Biochemist: How does a small helical protein grip a surface that mixes greasy side chains with charged ones? That is the problem on Avd, a diversity-generating retroelement protein, here paired with a 70-residue minibinder.

The target is: MRKRTKDYRPRSPLFVKTYDFLLWLIPLTLKFPKSQRFLLAERLSKIALDFYDLILDAVMSPEHQAERLDEADRLLTKMRLYIRLSYDLKCIGQGQFEHAARRVDEIGRLIGGWKRKRASEKRKQERQATTGQR

The starting binder is: NEEDKKLLEKLIKKMDEIERKLRAGEITADEALRRLVEVFKEFKSEDEEIKEKFKKKFFEVLDAIDKALE

Modelled complex:
Amino acid sequence: MRKRTKDYRPRSPLFVKTYDFLLWLIPLTLKFPKSQRFLLAERLSKIALDFYDLILDAVMSPEHQAERLDEADRLLTKMRLYIRLSYDLKCIGQGQFEHAARRVDEIGRLIGGWKRKRASEKRKQERQATTGQR
Amino acid sequence: NEEDKKLLEKLIKKMDEIERKLRAGEITADEALRRLVEVFKEFKSEDEEIKEKFKKKFFEVLDAIDKALE
């Protein structure tokens, strides 16, 4: 596994935990009852994959990073809604609902941390620029 | 299929009312979601066109609920 490459996935906790969550969530949606699959399975999976794409895009496109992180937060809110809907429609049990809620909350805190780190670095750059103008 | 079309018309009216009440502040997002779940439980059709029309309206209302939770 050291021989395994990780070129396509950042090693930060946000990406590791999001990828692990996708590996748990996507197979779960494939097990939804047929009546709910037409409605929920594809939509929930797409939201989760779009979230992962947004955080990857935030890394690869620094000029759009703030916008991508805000979009990611909005997708997390939507993901919470769809997870709750999956529970209300009996596609998942209470334990699965609580697990998914905890995973999404943890991921949300990591996004928040990224946004705070970004804001802190911007303030540091502004202070350095002001000092350099002396 | 006329029975499926009648069912669809009935459920779209229910979903329109949920959305109207939500946007008017007459019900909460949680209540709107509960009512939307009940509408889904009433839906029964294997007709792909009917399913697609139901799905379109269902997600329009769900998107309104999502926005209200923001």
């Amino acid at each position: 596994m050291r021989k395994r490459t990780k070129d396509y996935r950042p090693r930060s906790p946000l990406f590791v935990k999001t990828y692990d969550f996708l590996l748990w969530l996507i197979p779960l949606t494939l097990k939804f009852p047929k009546s709910q699959r037409f409605l929920l399975a594809e939509r929930l999976s797409k939201i989760a994959l779009d979230f992962y794409d947004l955080i990857l895009d935030a890394v690869m496109s620094p000029e759009h990073q703030a916008e991508r992180l805000d979009e990611a937060d909005r997708l997390l809110t939507k993901m919470r809604l769809y997870i709750r809907l999956s529970y209300d429609l009996k596609c998942i049990g209470q334990g699965q609902f609580e697990h998914a809620a905890r995973r999404v909350d943890e991921i949300g805190r990591l996004i928040g941390g990224w946004k705070r780190k970004r804001a802190s670095e911007k303030r540091k750059q502004e202070r350095q620029a002001t000092t350099g103008q002396r | 299929n006329e029975e499926d079309k009648k069912l669809l018309e009935k459920l779209i009216k229910k979903m329109d009312e949920i959305e109207r009440k939500l946007r008017a502040g007459e019900i909460t997002a949680d209540e709107a979601l509960r009512r939307l779940v009940e509408v889904f439980k009433e839906f029964k059709s294997e007709d792909e066109e009917i399913k697609e029309k139901f799905k379109k309206k269902f997600f329009e209302v769900l998107d309104a609920i999502d926005k209200a939770l923001e």

Structural biologist: The target offers Phe38 and Leu39 in a loop, and Leu81, Tyr82, Leu85 and Leu89 on a helix, with charges nearby. The binder faces them mainly with its second and third helices. All structures and binding outcomes here are computed, not measured. Each candidate is compared with the template, the best design so far.

Biochemist: True or false: changing the binder's leucine 33 to arginine boosts predicted affinity.

Structural biologist: False; predicted affinity stays level, so the template stands. Like leucine, arginine lies against the target's Leu81 and Arg84. It adds a salt bridge to Asp88, perhaps offset by repulsion from Arg84.

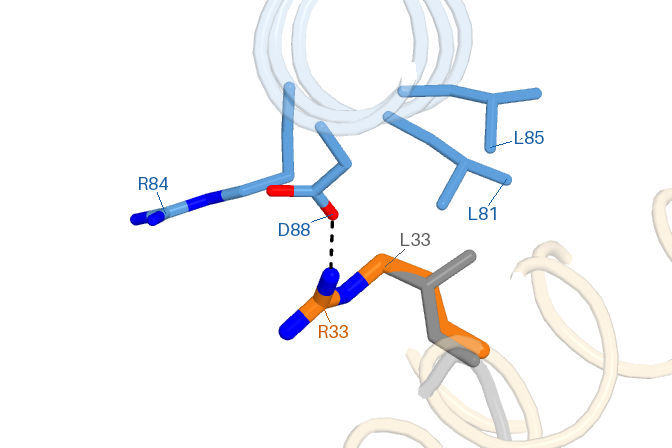
Leucine 33 to arginine, with the old side chain gray, the new one orange, and target Leu81, Arg84, Leu85 and Asp88 blue. Only one of the repeated predictions is pictured each time, with dashes for its possible hydrogen bonds; the description keeps to bonds found in a majority of the models.

Biochemist: Is weaker binding predicted for glutamate 46 to glutamine?

Structural biologist: No, comparable binding is predicted, though the candidate's placement is uncertain. This loop glutamate has no steady target contact to lose.

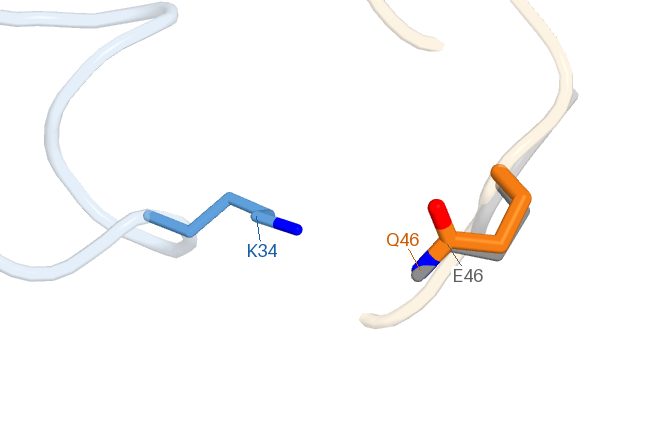
Glutamate 46 to glutamine, with target Lys34.

Biochemist: Is phenylalanine 59 to tryptophan, with leucine 62 to lysine, an improvement or a regression?

Structural biologist: A predicted regression, with no reliable pose. In the template's third helix, Phe59 touches the target's Leu39, Arg43 and Tyr82, while Leu62 touches Leu81 and Tyr82. Added bulk or buried charge could be responsible.

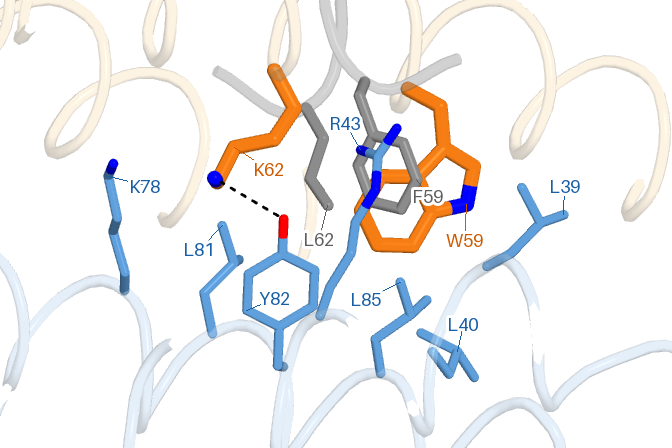
Phenylalanine 59 to tryptophan and leucine 62 to lysine, with target Leu39, Arg43, Leu81 and Tyr82.

Biochemist: Rate leucine 69 to isoleucine: helps, hurts or neutral?

Structural biologist: Neutral, as modelled. Near the binder's end, either side chain only grazes the target's Leu81.

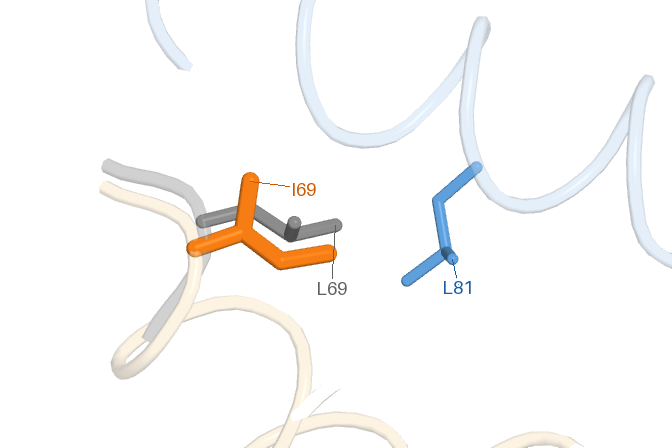
Leucine 69 to isoleucine, with target Leu81.

Biochemist: Does phenylalanine 59 to threonine, with aspartate 66 to leucine, make a better binder?

Structural biologist: Yes, by prediction, and this becomes the template. Thr59 keeps only the target's Arg43. Leu66 retains aspartate's contacts with Lys78 and Leu81 and adds Thr77, while the binder's Phe40, Lys41 and Phe54 gain contacts too. Leucine plausibly suits Leu81 better than a carboxylate does, but neither edit can be credited alone.

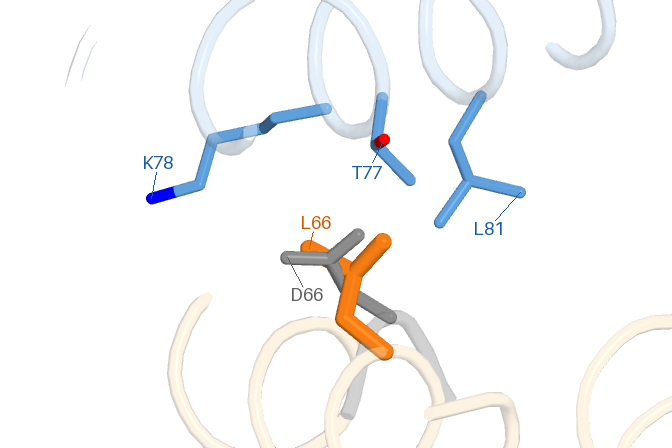
Aspartate 66 to leucine, with target Thr77, Lys78 and Leu81.

Biochemist: Would phenylalanine 40 to leucine, with phenylalanine 43 to histidine, tighten or loosen the grip?

Structural biologist: Loosen it greatly, the prediction says, leaving no dependable pose. Phe40, on the second helix, spans the target's Gln36, Phe38, Leu39, Leu40 and Leu89; Phe43, in the following loop, meets Phe38. Both edits reduce greasy surface, so either could matter.

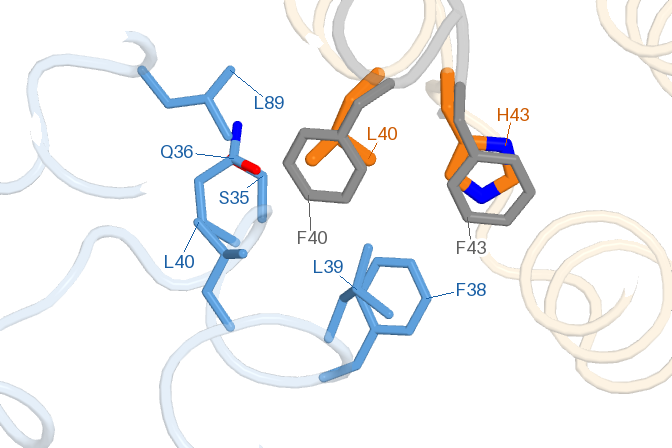
Phenylalanine 40 to leucine and phenylalanine 43 to histidine, with target Gln36, Phe38, Leu39, Leu40 and Leu89.

Biochemist: True or false: serine 45 to phenylalanine, with lysine 51 to serine, raises predicted affinity.

Structural biologist: False; predicted affinity falls sharply, and placement is uncertain. The loop's Ser45 has no steady target contact, whereas Lys51, on the third helix, rests against the target's Phe38. Losing that contact might matter, but the edits are confounded.

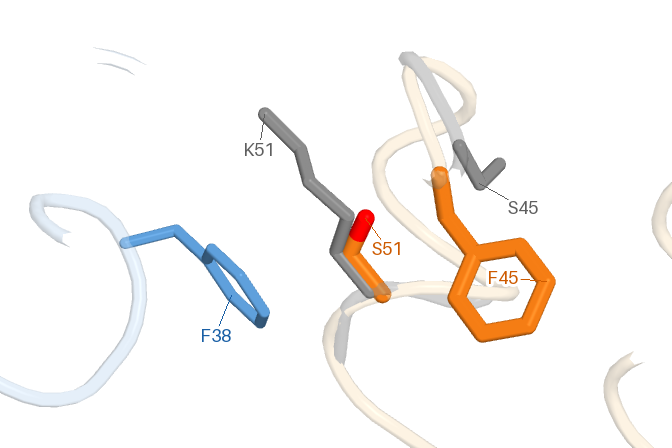
Lysine 51 to serine and serine 45 to phenylalanine, laid onto the earlier design's pose, with target Phe38.

Biochemist: Is weaker binding predicted for leucine 62 to glutamate, with leucine 66 to valine?

Structural biologist: Yes, weaker binding is predicted. Glu62 forms a salt bridge with the target's Arg43 but loses Leu85, and Val66 no longer reaches Leu81. The new ion pair apparently cannot repay the lost hydrophobic contact.

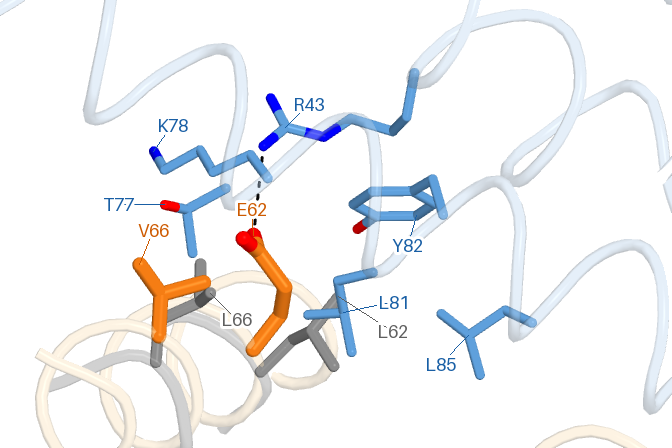
Leucine 62 to glutamate and leucine 66 to valine, with target Arg43, Lys78, Leu81 and Leu85.

Biochemist: Lysine 51 to valine alone: improvement or regression?

Structural biologist: A large predicted regression, without a trustworthy pose. Lysine's long chain can lie along the target's Phe38 with its charge near the ring, and valine offers neither reach nor charge.

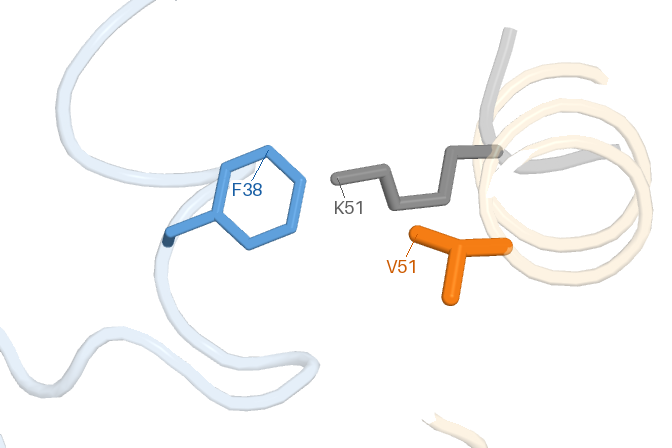
Lysine 51 to valine, with target Phe38.

Biochemist: How do you rate phenylalanine 43 to tyrosine?

Structural biologist: It hurts predicted binding. Both rings touch the target's Phe38, so the contacts don't explain the loss.

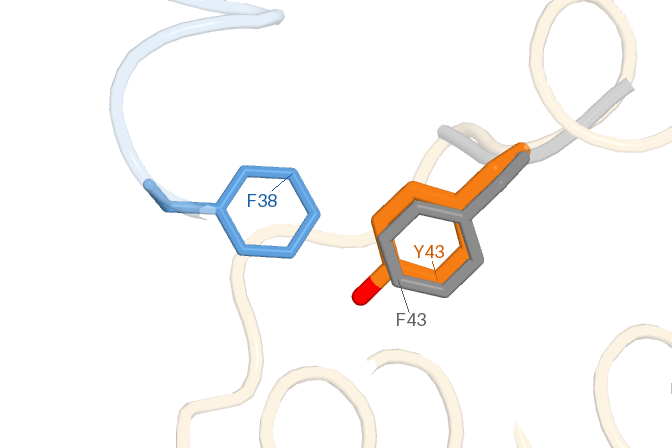
Phenylalanine 43 to tyrosine, with target Phe38.

Biochemist: Does lysine 51 to leucine make a better binder?

Structural biologist: No, a far worse one in the prediction, with no settled pose. Grease alone seems insufficient beside the target's Phe38. Every replacement here removes lysine's length and charge, so either might be what counts.

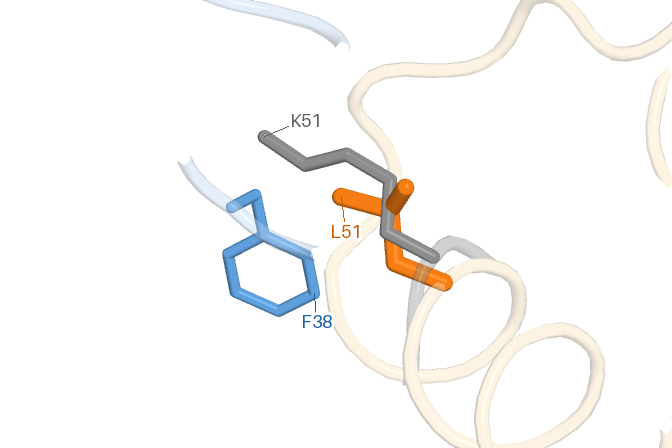
Lysine 51 to leucine, with target Phe38.

Biochemist: Would leucine 33 to lysine tighten or loosen the grip?

Structural biologist: Loosen it, as computed. Lysine keeps the target's Leu81 and pairs with Asp88, but gives up leucine's present contact with Leu85 and brings positive charge near Arg84, seemingly a poor trade.

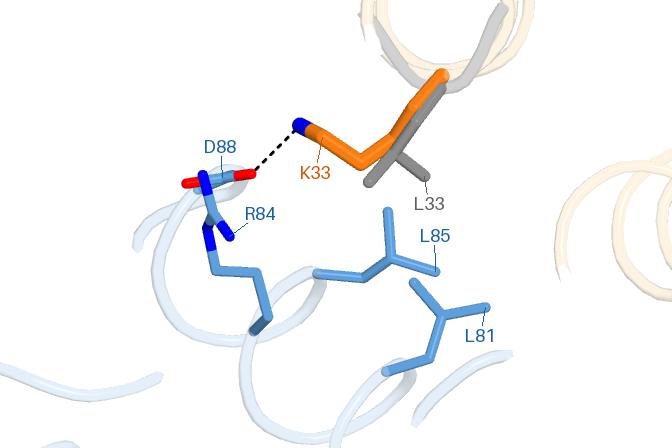
Leucine 33 to lysine, with target Leu81, Arg84, Leu85 and Asp88.

Biochemist: True or false: leucine 62 to arginine boosts predicted affinity.

Structural biologist: False; predicted affinity drops steeply, and the pose is unreliable. Leu62 sits among the target's Leu81, Tyr82 and Leu85, probably a poor home for a long, charged side chain.

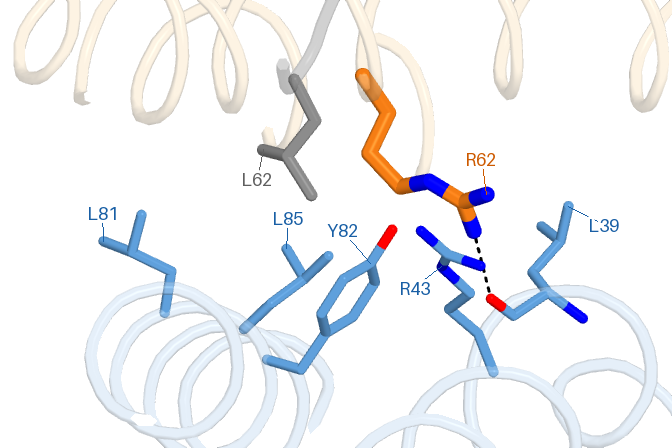
Leucine 62 to arginine, with target Leu81, Tyr82 and Leu85.

Biochemist: Is weaker binding predicted for leucine 33 to arginine on the present template?

Structural biologist: No, better binding is expected, and this becomes the template. Arginine trades the target's Leu85 for a salt bridge with Asp88 and, unlike lysine, lies against Arg84, where flat guanidinium groups may stack despite their like charge. The binder's Val37 also gains Asp88, and Ile65 gains Leu81. This edit was neutral before Thr59 and Leu66 arrived, so context appears to matter, though arginine's own contacts don't show why.

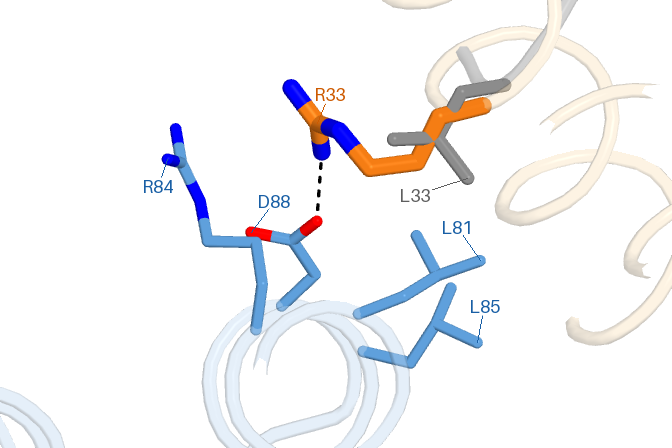
Leucine 33 to arginine, with target Leu81, Arg84, Leu85 and Asp88.

Biochemist: Is phenylalanine 40 to asparagine an improvement or a regression?

Structural biologist: A large predicted regression. Asparagine hydrogen-bonds to the target's Gln36 and keeps Leu89, but abandons Phe38 and Leu39. The binder's Lys41 also loses Leu89, and its Asp63 loses a salt bridge to Lys78. A small amide apparently cannot replace the ring's broad coverage.

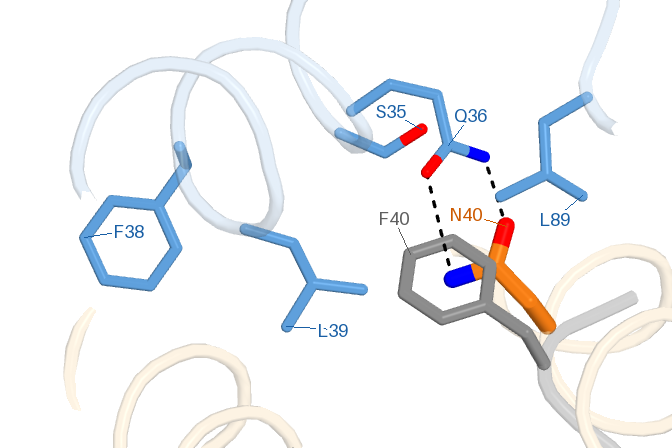
Phenylalanine 40 to asparagine, with target Gln36, Phe38, Leu39 and Leu89.

Biochemist: Rate leucine 62 to valine.

Structural biologist: It helps predicted binding greatly, giving a new template. Valine keeps the target's Leu81 and Tyr82 and releases Leu85, which the binder's Phe58 picks up, while Phe54 loses Phe38. A smaller nonpolar residue may let the helices settle together better.

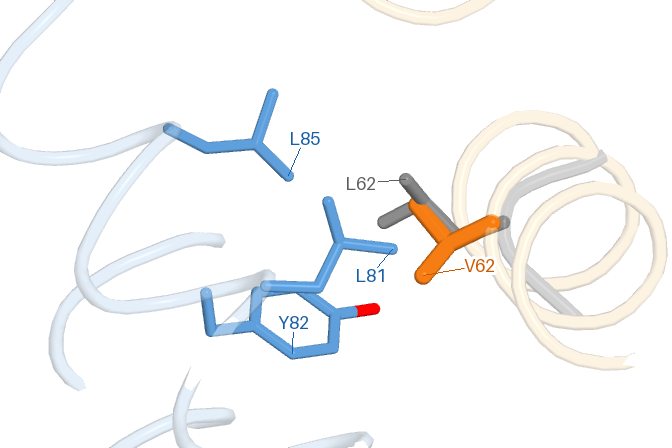
Leucine 62 to valine, with target Leu81, Tyr82 and Leu85.

Biochemist: Does valine 37 to leucine make a better binder?

Structural biologist: No, a much worse one is predicted. Both residues reach from the second helix to the target's Asp88 and Leu89. Crowding is possible, but the unchanged contacts don't establish it.

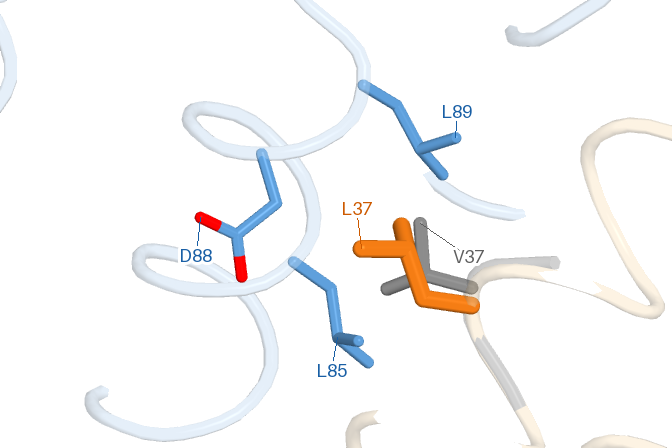
Valine 37 to leucine, with target Asp88 and Leu89.

Biochemist: Would phenylalanine 40 to tyrosine tighten or loosen the grip?

Structural biologist: Neither, by prediction, so the template stands. Tyrosine loses the target's Phe38 but hydrogen-bonds to the backbone of Ser35 and keeps the other contacts, suggesting that a large ring is what matters.

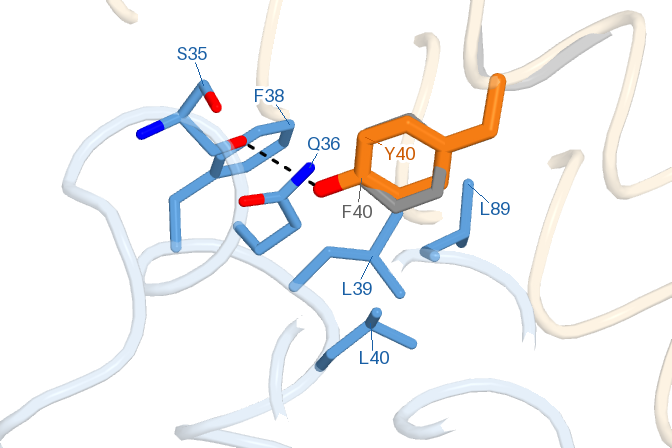
Phenylalanine 40 to tyrosine, with target Ser35, Gln36, Phe38, Leu39, Leu40 and Leu89.

Biochemist: Which design comes out best?

Structural biologist: The one carrying Arg33, Thr59, Val62 and Leu66. It is predicted to bind far better than the start, with a confidently modelled interface.

Its sequence is: NEEDKKLLEKLIKKMDEIERKLRAGEITADEARRRLVEVFKEFKSEDEEIKEKFKKKFTEVVDAILKALE

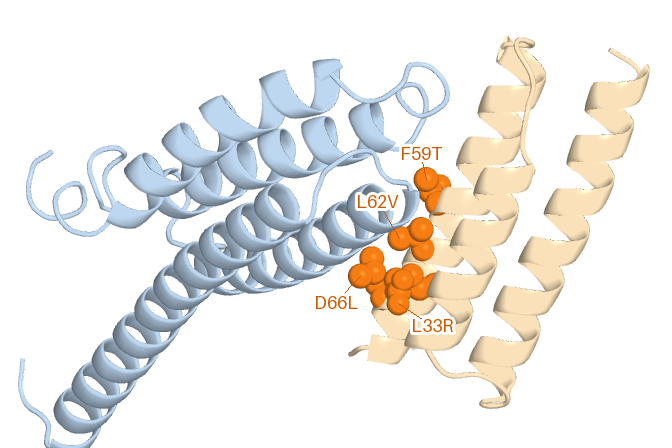
The final complex, with the target pale blue, the binder pale orange, and side chains that differ from the start as orange spheres.

Biochemist: So what does this target want from a binder?

Structural biologist: Around the target's Phe38 and Leu39, the predictions favor an aromatic ring at binder position 40, phenylalanine at 43 and lysine at 51. Along the target's helix, they favor compact valines at 37 and 62, and arginine at 33 to meet Arg84 and Asp88. Leucine at 66, against Leu81, is favored together with threonine at 59. The binder's Phe58 covers Leu39 and Leu85, while its Lys55 and Asp63 pair with Glu42 and Lys78, though these positions go untested.

The predictions argue against charge at 62, leucine at 37, tyrosine at 43, lysine at 33, and losing the ring at 40 or the lysine at 51. A new salt bridge or hydrogen bond is no assurance of a gain when it costs hydrophobic contact.